Nanobody design against ribonuclease P protein component 4

The target, ribonuclease P protein component 4 from a Candidatus Woesearchaeota archaeon: MVKKYINKLKQKKTALERIDELFKKAKESFNKEPKLSNRHAQLARRIAMKYKVKIPAEFKRRICKNCHAYLVPGRNCRVRTRKGHMVYYCLSCKGFMRVGYKAKL

The starting nanobody: QVQLQESGGGLVQAGGSLRLSCAASGTDFSRVTMGWYRQAPGKERELVAGINIFDDINYADSVKGRFTISRDNAKNTVYLQMNSLKPEDTAVYYCAVRQIILNGDPSYKDYWGQGTQVTVSS

Predicted starting complex, target first:
Amino acid sequence: MVKKYINKLKQKKTALERIDELFKKAKESFNKEPKLSNRHAQLARRIAMKYKVKIPAEFKRRICKNCHAYLVPGRNCRVRTRKGHMVYYCLSCKGFMRVGYKAKL
Amino acid sequence: QVQLQESGGGLVQAGGSLRLSCAASGTDFSRVTMGWYRQAPGKERELVAGINIFDDINYADSVKGRFTISRDNAKNTVYLQMNSLKPEDTAVYYCAVRQIILNGDPSYKDYWGQGTQVTVSS
Repeated sequence: MVKKYINKLKQKKTALERIDELFKKAKESFNKEPKLSNRHAQLARRIAMKYKVKIPAEFKRRICKNCHAYLVPGRNCRVRTRKGHMVYYCLSCKGFMRVGYKAKL
Repeated sequence: QVQLQESGGGLVQAGGSLRLSCAASGTDFSRVTMGWYRQAPGKERELVAGINIFDDINYADSVKGRFTISRDNAKNTVYLQMNSLKPEDTAVYYCAVRQIILNGDPSYKDYWGQGTQVTVSS
């Protein structure tokens, strides 16, 4: 039981490290290869589902909830502030997603 | 360990400008969220501006259009350009860094600078 629990924690840590690296690669590739950025974000999403780990909130705002494209505000999505939240409009699938607004780190 | 060094504070007349700098060491600068908080005497510390690892930027309403946050990853430095300064901007300004901890579920560790005084006279 203790060994199995420790192995599960190691798998989740490795999954989060992979997710982190994939979002780094998605950011780096967006200007030259935006379709590759989508593939990285989509793979990160699948890894999170497989290992049942939470994607950090700032990374989640970079994945369209509808079509799973890598979102870059001002490029392939629009972001507007409304009372108490932000609205992301994905230009690829024309979908909306709402994110709670907080003026905090 | 993350270490923060703030600079650029001082005394300035209303309508003037200052540029705050914060150099960070002991972390991959591309992997942290950075920002500026301020605290006036007798008041709670409040967020002024933040910039995350994707360069998403967030400003307090009271400074929008007057302050600009930016960073230089090659220098591991975050900046706050403060224009059209008002006496109500008088405060100690703190640099802050949030590091994502990838250990099971995501968690965060925050680091703070010592602060730099900004005083805006009438």

The site combined helical stretches of the target, around L16 to K27 and A57 to R62, with loop residues including K54, P56 and the tail ending in L105. Positions are numbered sequentially along each chain, without an antibody numbering scheme. All structures and outcomes described here are predictions from a structural model, and none was verified by experiment.

At the start, the binder's R31 in CDR1 formed a salt bridge with target D20, while its D55 and D56 in CDR2 paired with target K27 and R62. Binder F54 lay against target F23, E58, F59 and R62, and CDR3 covered target L16, P56 and their neighbours. The binder's T33, Y37, L47 and R98 gathered around target L105.

Round 1. Changing D to Y at position 56, in CDR2, yielded a far looser predicted binder. The aspartate had formed a salt bridge with target R62, which a neutral, bulky tyrosine cannot reproduce. The model could not place the variant reliably, so the lost charge pair was a likely but unconfirmed cause. The starting design was kept.

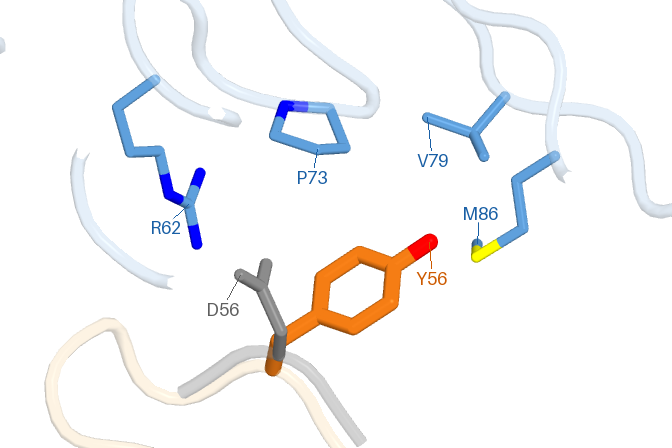
D to Y at binder position 56 near target R62 and P73, with the old side chain gray, the new one orange and target residues blue. Dashes in these pictures mark polar contacts in a single prediction; some don't hold up in repeat predictions, and the text doesn't count them.

Round 2. With R to D at position 31, I to V at 53 and I to Y at 100, predicted binding was much weaker than for the best design so far. Binder R31 had paired with target D20, which an aspartate would be expected to repel. Both isoleucines had rested on target F59, and I100 also on P56. No dependable complex emerged, and the loss could not be assigned to one substitution.

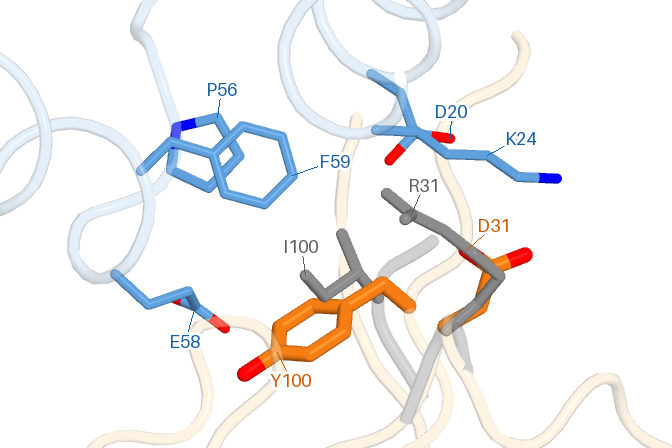
R to D at 31 and I to Y at 100, overlaid on the earlier pose, with target D20, K24, P56 and F59.

Round 3. A variant with G to Y at position 50, R to G at 98 and L to G at 102 fell far short of the best design so far in modelled binding, and its placement was uncertain. Binder R98 had hydrogen-bonded to the backbone of target L105, and L102 had covered target L16 and D20. Glycines would supply neither contact, while tyrosine at 50 might have crowded the target's tail.

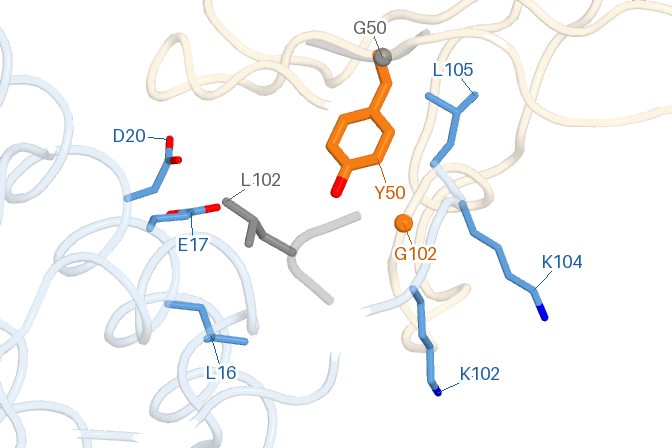
L to G at 102 and G to Y at 50, overlaid on the earlier pose, with target L16, D20, K104 and L105.

Round 4. Substituting G to N at position 104, in CDR3, preserved predicted binding. Like the glycine, the asparagine only grazed the target around K12, L16 and V53, suggesting a peripheral position with some room. Binder F54 lost its backbone hydrogen bond to target R62, and binder P106 its packing against target L16, without evident cost. The substitution was not carried forward.

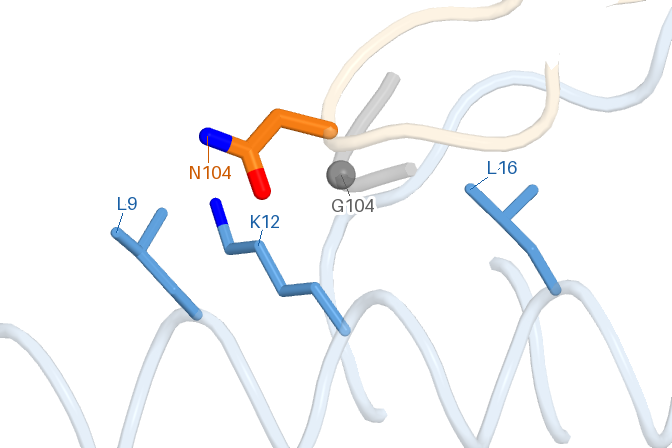
G to N at 104, with target L9, K12 and L16.

Round 5. For N to A at position 58, A to V at 96 and R to L at 98, the computed verdict was a severely impaired binder, with no trustworthy pose. Binder N58 and A96 had only brushed the target's tail. Leucine could not make the side-chain hydrogen bond from R98 to target L105, a plausible cause that this combination did not isolate.

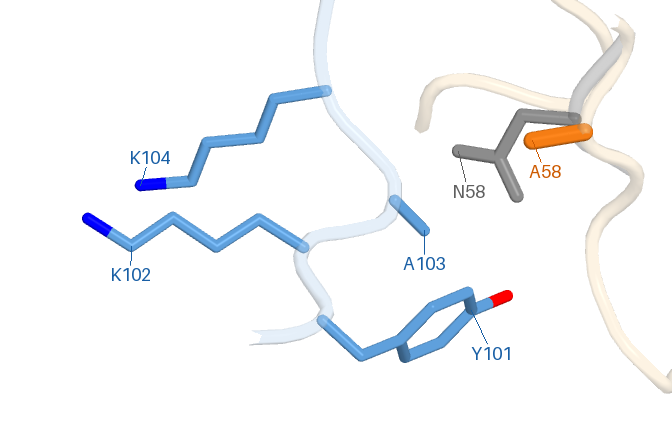
N to A at 58, overlaid on the earlier pose, with target Y101 to K104.

Round 6. With L to Y introduced at position 102, in CDR3, predicted affinity rose. The tyrosine kept the leucine's packing against target L16 and D20 and added a hydrogen bond to D20, while binder D105 gained contact with target K54. A ring tipped with a hydroxyl seemed to suit a surface where a hydrophobic residue adjoined an acidic one. This became the best design so far.

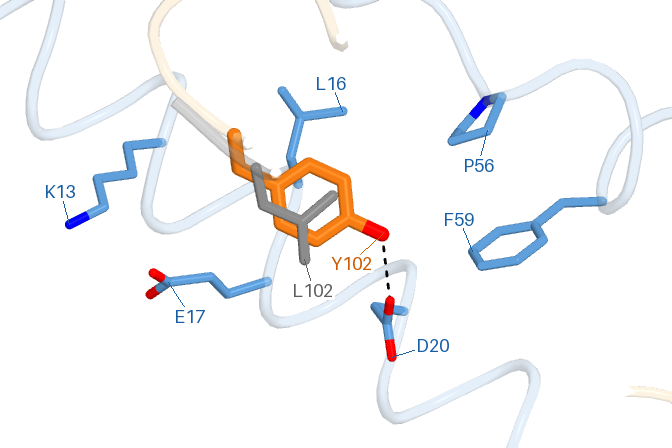
L to Y at 102, with target K13, L16, E17 and D20.

Round 7. Applying F to W at position 54, R to M at 98 and G to S at 104 gave a much looser predicted binder, which could not be positioned with confidence. Binder F54 had nestled among target F23, K27, E58, F59 and R62, where tryptophan may have been too large. Binder R98 and G104 made only slight contact in the best design so far, but their replacement may also have mattered.

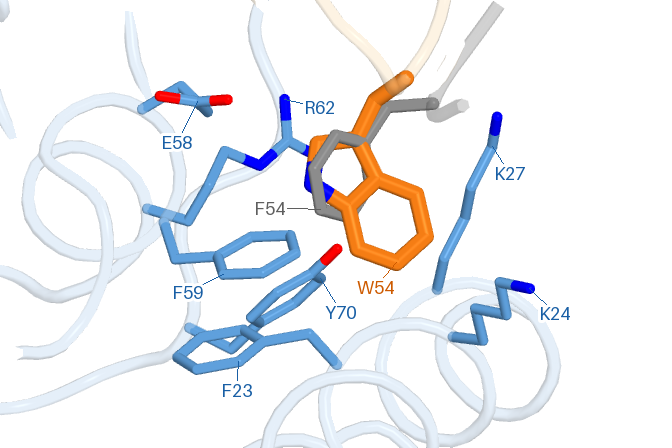
F to W at 54, with target F23, K27, E58, F59 and R62.

Round 8. For R to A at position 98, Y to H at 102 and Y to R at 108, all in CDR3, modelled binding strength was far lower. The alanine made no lasting contact, and the histidine kept target L16 but lost D20. The new arginine reached target L105, giving up the tyrosine's hydrogen bond to target E58. Binder D105 also left target K54. The new contact apparently did not offset these combined losses.

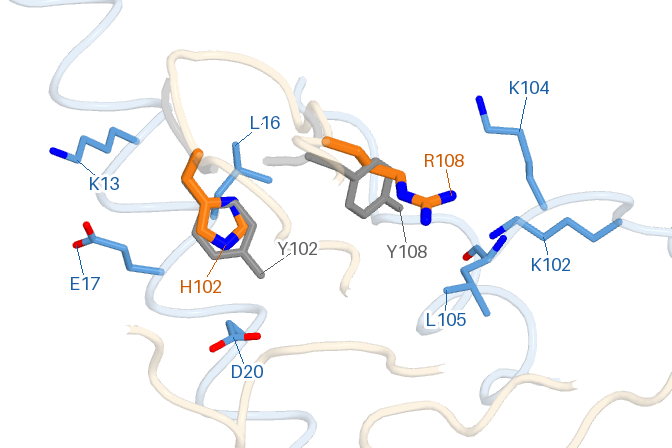
Y to H at 102 and Y to R at 108, with target L16, D20 and L105.

Round 9. The variant with R to N at position 31 underperformed the best design so far by a wide predicted margin. The arginine had formed salt bridges with target D20 and E21 and lain against target K24, despite their like charges. The shorter, neutral asparagine only skimmed D20 and K24, so losing the charge pairing probably outweighed any relief from repulsion.

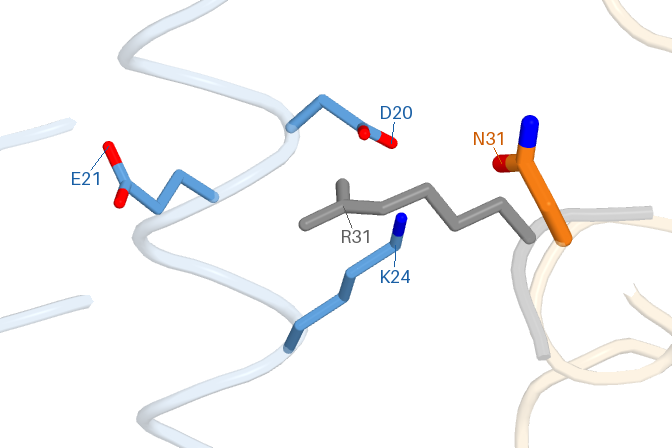
R to N at 31, with target D20, E21 and K24.

Round 10. Together, F to G at position 54, D to G at 105 and Y to E at 108 greatly loosened predicted binding and left the complex unresolved. The glycines removed the ring lying against target F23 and F59 and the side chain touching target K54. Glutamate put a negative charge where tyrosine had hydrogen-bonded to target E58. Any of these could have contributed.

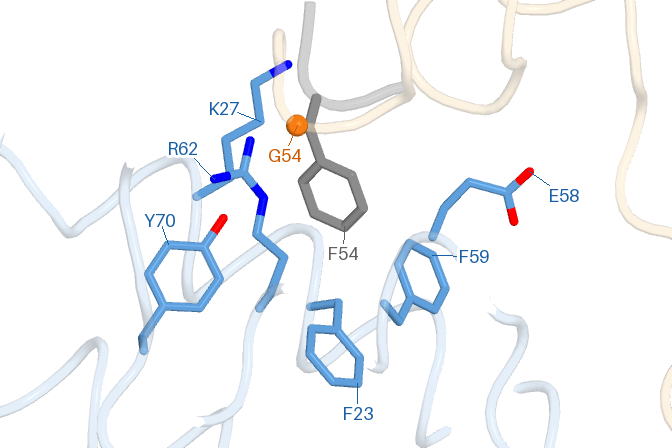
F to G at 54, with target F23, K27, F59 and R62.

Round 11. For G to S at position 50, in CDR2, the prediction was an equivalent binder. The glycine had lightly touched target L105, and the serine lightly touched both K104 and L105, although binder L47 no longer packed against L105. A small side chain seemed to fit without adding anything useful, and the glycine was retained.

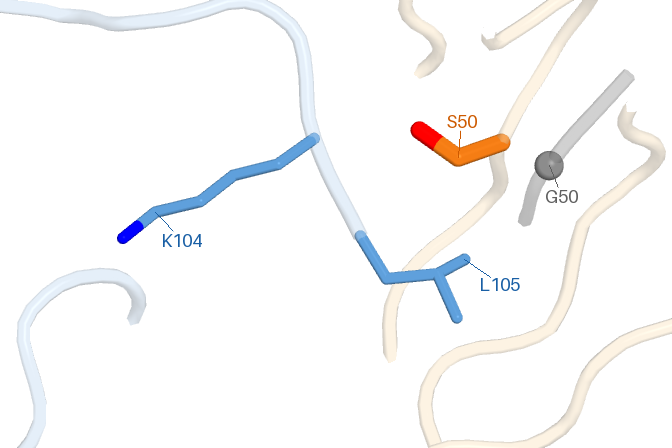
G to S at 50, with target K104 and L105.

Round 12. With Y to D at position 108, predicted affinity fell steeply. The hydrogen bond to target E58 disappeared, and the aspartate merely grazed target K102. Other contacts shifted: binder T33 bonded to target E58, binder D105 formed a salt bridge with target K54, and binder Y102 moved its packing from target D20 to P56. Binder L47 and P106 lost their packing on target L105 and L16, respectively. A short acid near E58 may have unsettled the wider interface.

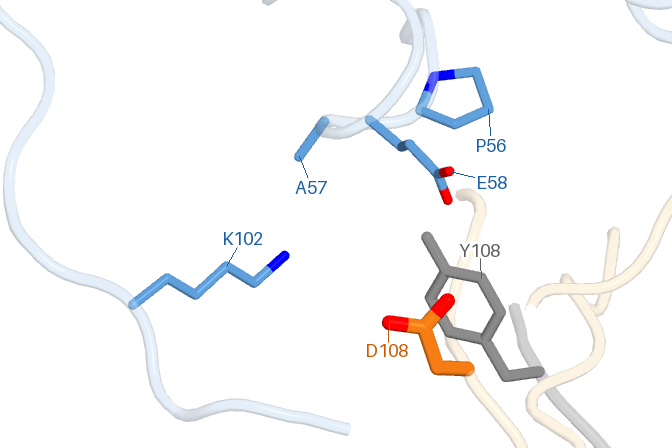
Y to D at 108, with target P56, E58 and K102.

Round 13. Changing P to E at position 106, in CDR3, produced a far weaker predicted binder with no well-defined pose. The proline had sat against target L16, K54 and P56. Glutamate probably suited this largely nonpolar contact poorly, even with a lysine nearby, and the loop may also have missed proline's rigidity.

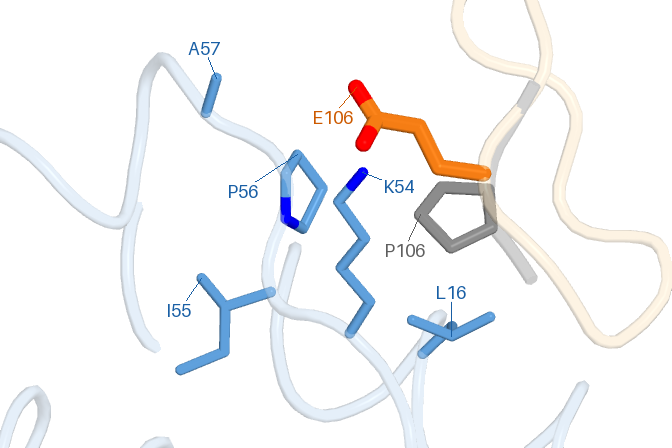
P to E at 106, with target L16, K54 and P56.

Round 14. For G to D at position 35, in CDR1, computed binding was weaker than for the best design so far. The glycine had just reached target L105, whereas the aspartate made no persistent contact, and binder L47 lost its packing on that leucine. A charged group may have been unwelcome beside the leucine's hydrophobic seat.

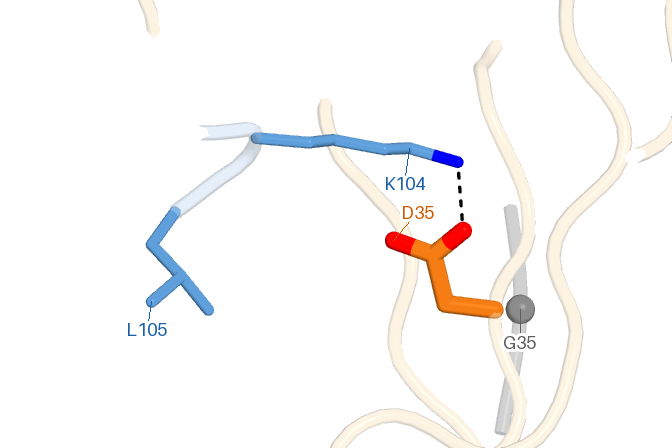
G to D at 35, with target K104 and L105.

Round 15. The variant with I to Y at position 100, in CDR3, trailed the best design so far by a large predicted margin and could not be placed reliably. The isoleucine had fitted against target P56 and F59, where a longer ring with a polar tip probably lacked room. This substitution alone could therefore have accounted for the loss in round 2, though it did not clear the others made there.

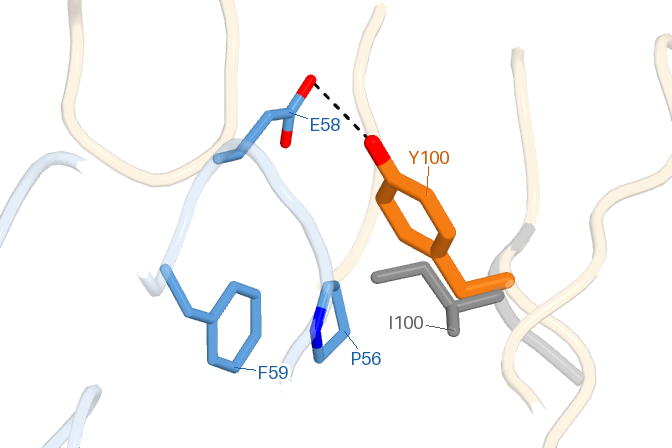
I to Y at 100, with target P56, E58 and F59.

Round 16. Combining R to N at position 31, T to K at 33 and I to Q at 53 tightened predicted binding. The asparagine traded the arginine's salt bridges for a hydrogen bond to target D20. The lysine kept the threonine's contact with target L105, hydrogen-bonded to its backbone and formed a salt bridge with target E58. The glutamine kept the backbone hydrogen bond to target K27 and exchanged packing on F59 for packing and a hydrogen bond with E58. Given round 9, the gain probably came from the new partners for E58. All three substitutions entered the best design so far.

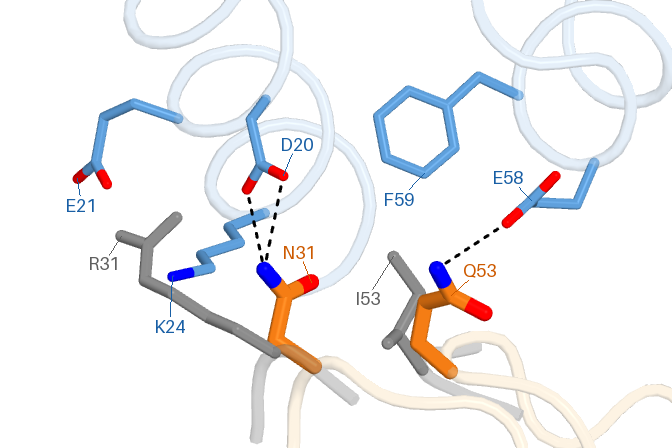
R to N at 31 and I to Q at 53, with target D20, K24, E58 and F59.

Round 17. For R to W at position 98, the computed verdict was a greatly impaired binder, without a credible pose. In the best design so far, the arginine lay against target L105 and hydrogen-bonded to its backbone. A rigid indole probably could not copy that reach and polar contact. This agreed with the earlier variants lacking R98, although only here was it replaced alone.

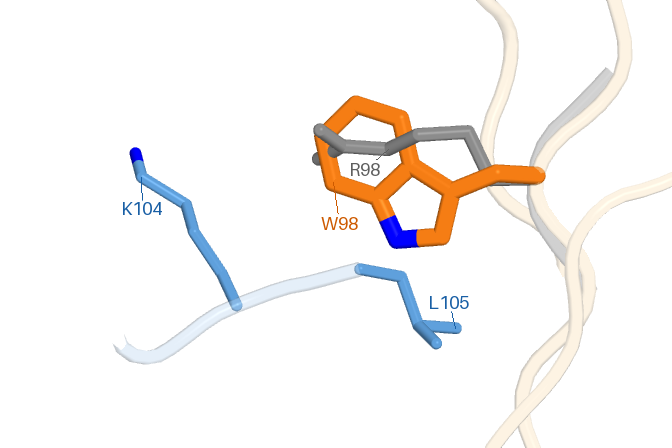
R to W at 98, overlaid on the earlier pose, with target K104 and L105.

Round 18. With Q to I at position 53, predicted affinity dropped sharply and the binder's placement became uncertain. Isoleucine could not provide the glutamine's hydrogen bond to target E58. It had been tolerated alongside binder R31 and T33, so its cost seemed to depend on its neighbours. The glutamine was thus needed for the gain in round 16, though it was never tried without binder K33.

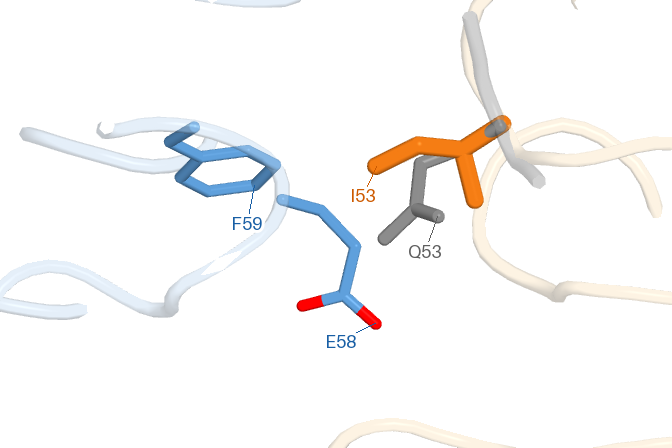
Q to I at 53, with target E58 and F59.

Round 19. Changing N to R at position 31 yielded a tighter predicted binder. Salt bridges with target D20 and E21 replaced the asparagine's hydrogen bond to D20 and its packing on K24. As in round 9, attraction to the acids appeared to outweigh the nearby positive charge of K24. The asparagine had evidently been a liability within an otherwise helpful combination, and the arginine was kept.

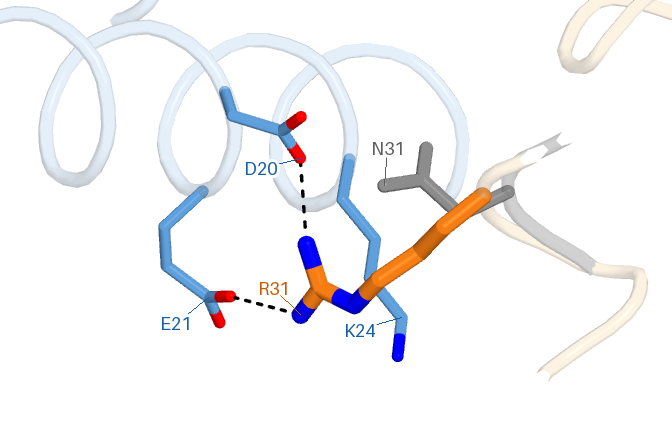
N to R at 31, with target D20, E21 and K24.

The best design overall came from round 19: QVQLQESGGGLVQAGGSLRLSCAASGTDFSRVKMGWYRQAPGKERELVAGINQFDDINYADSVKGRFTISRDNAKNTVYLQMNSLKPEDTAVYYCAVRQIIYNGDPSYKDYWGQGTQVTVSS

It differed from the start by T to K at position 33, I to Q at 53 and L to Y at 102. Its predicted binding was far stronger, and its interface was modelled with confidence.

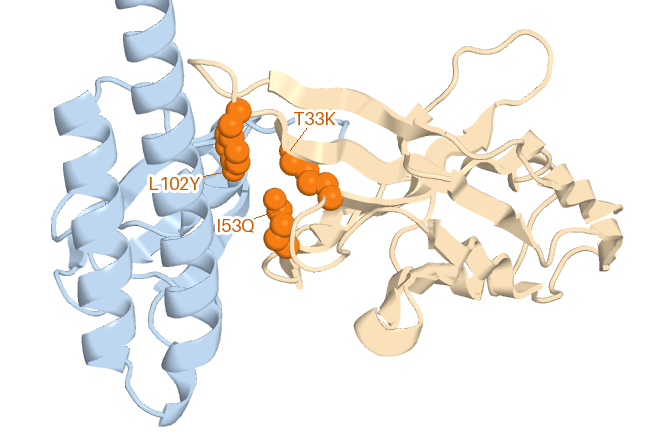
The final complex, with the target pale blue, the binder pale orange and side chains that differ from the start shown as orange spheres.

The predictions favored a binder that met the target's acids with complementary groups: arginine at 31 for D20 and E21, tyrosine at 102 for D20 and neighbouring L16, and lysine at 33, glutamine at 53 and tyrosine at 108 around E58. They supported keeping aspartate at 56 opposite target R62 and arginine at 98 beside target L105. Binder I100 and P106 supplied close nonpolar packing around target P56, and binder F54 covered target F23 and F59, though it was never changed alone. The binder's D55, Y37 and L47 held their contacts in the final model but went untested.

The predictions disfavored acids at binder positions 35, 106 and 108, bulky aromatics at 56, 98 and 100, and asparagine in place of arginine at 31. Serine at 50 and asparagine at 104 were tolerated, with no expected gain in binding.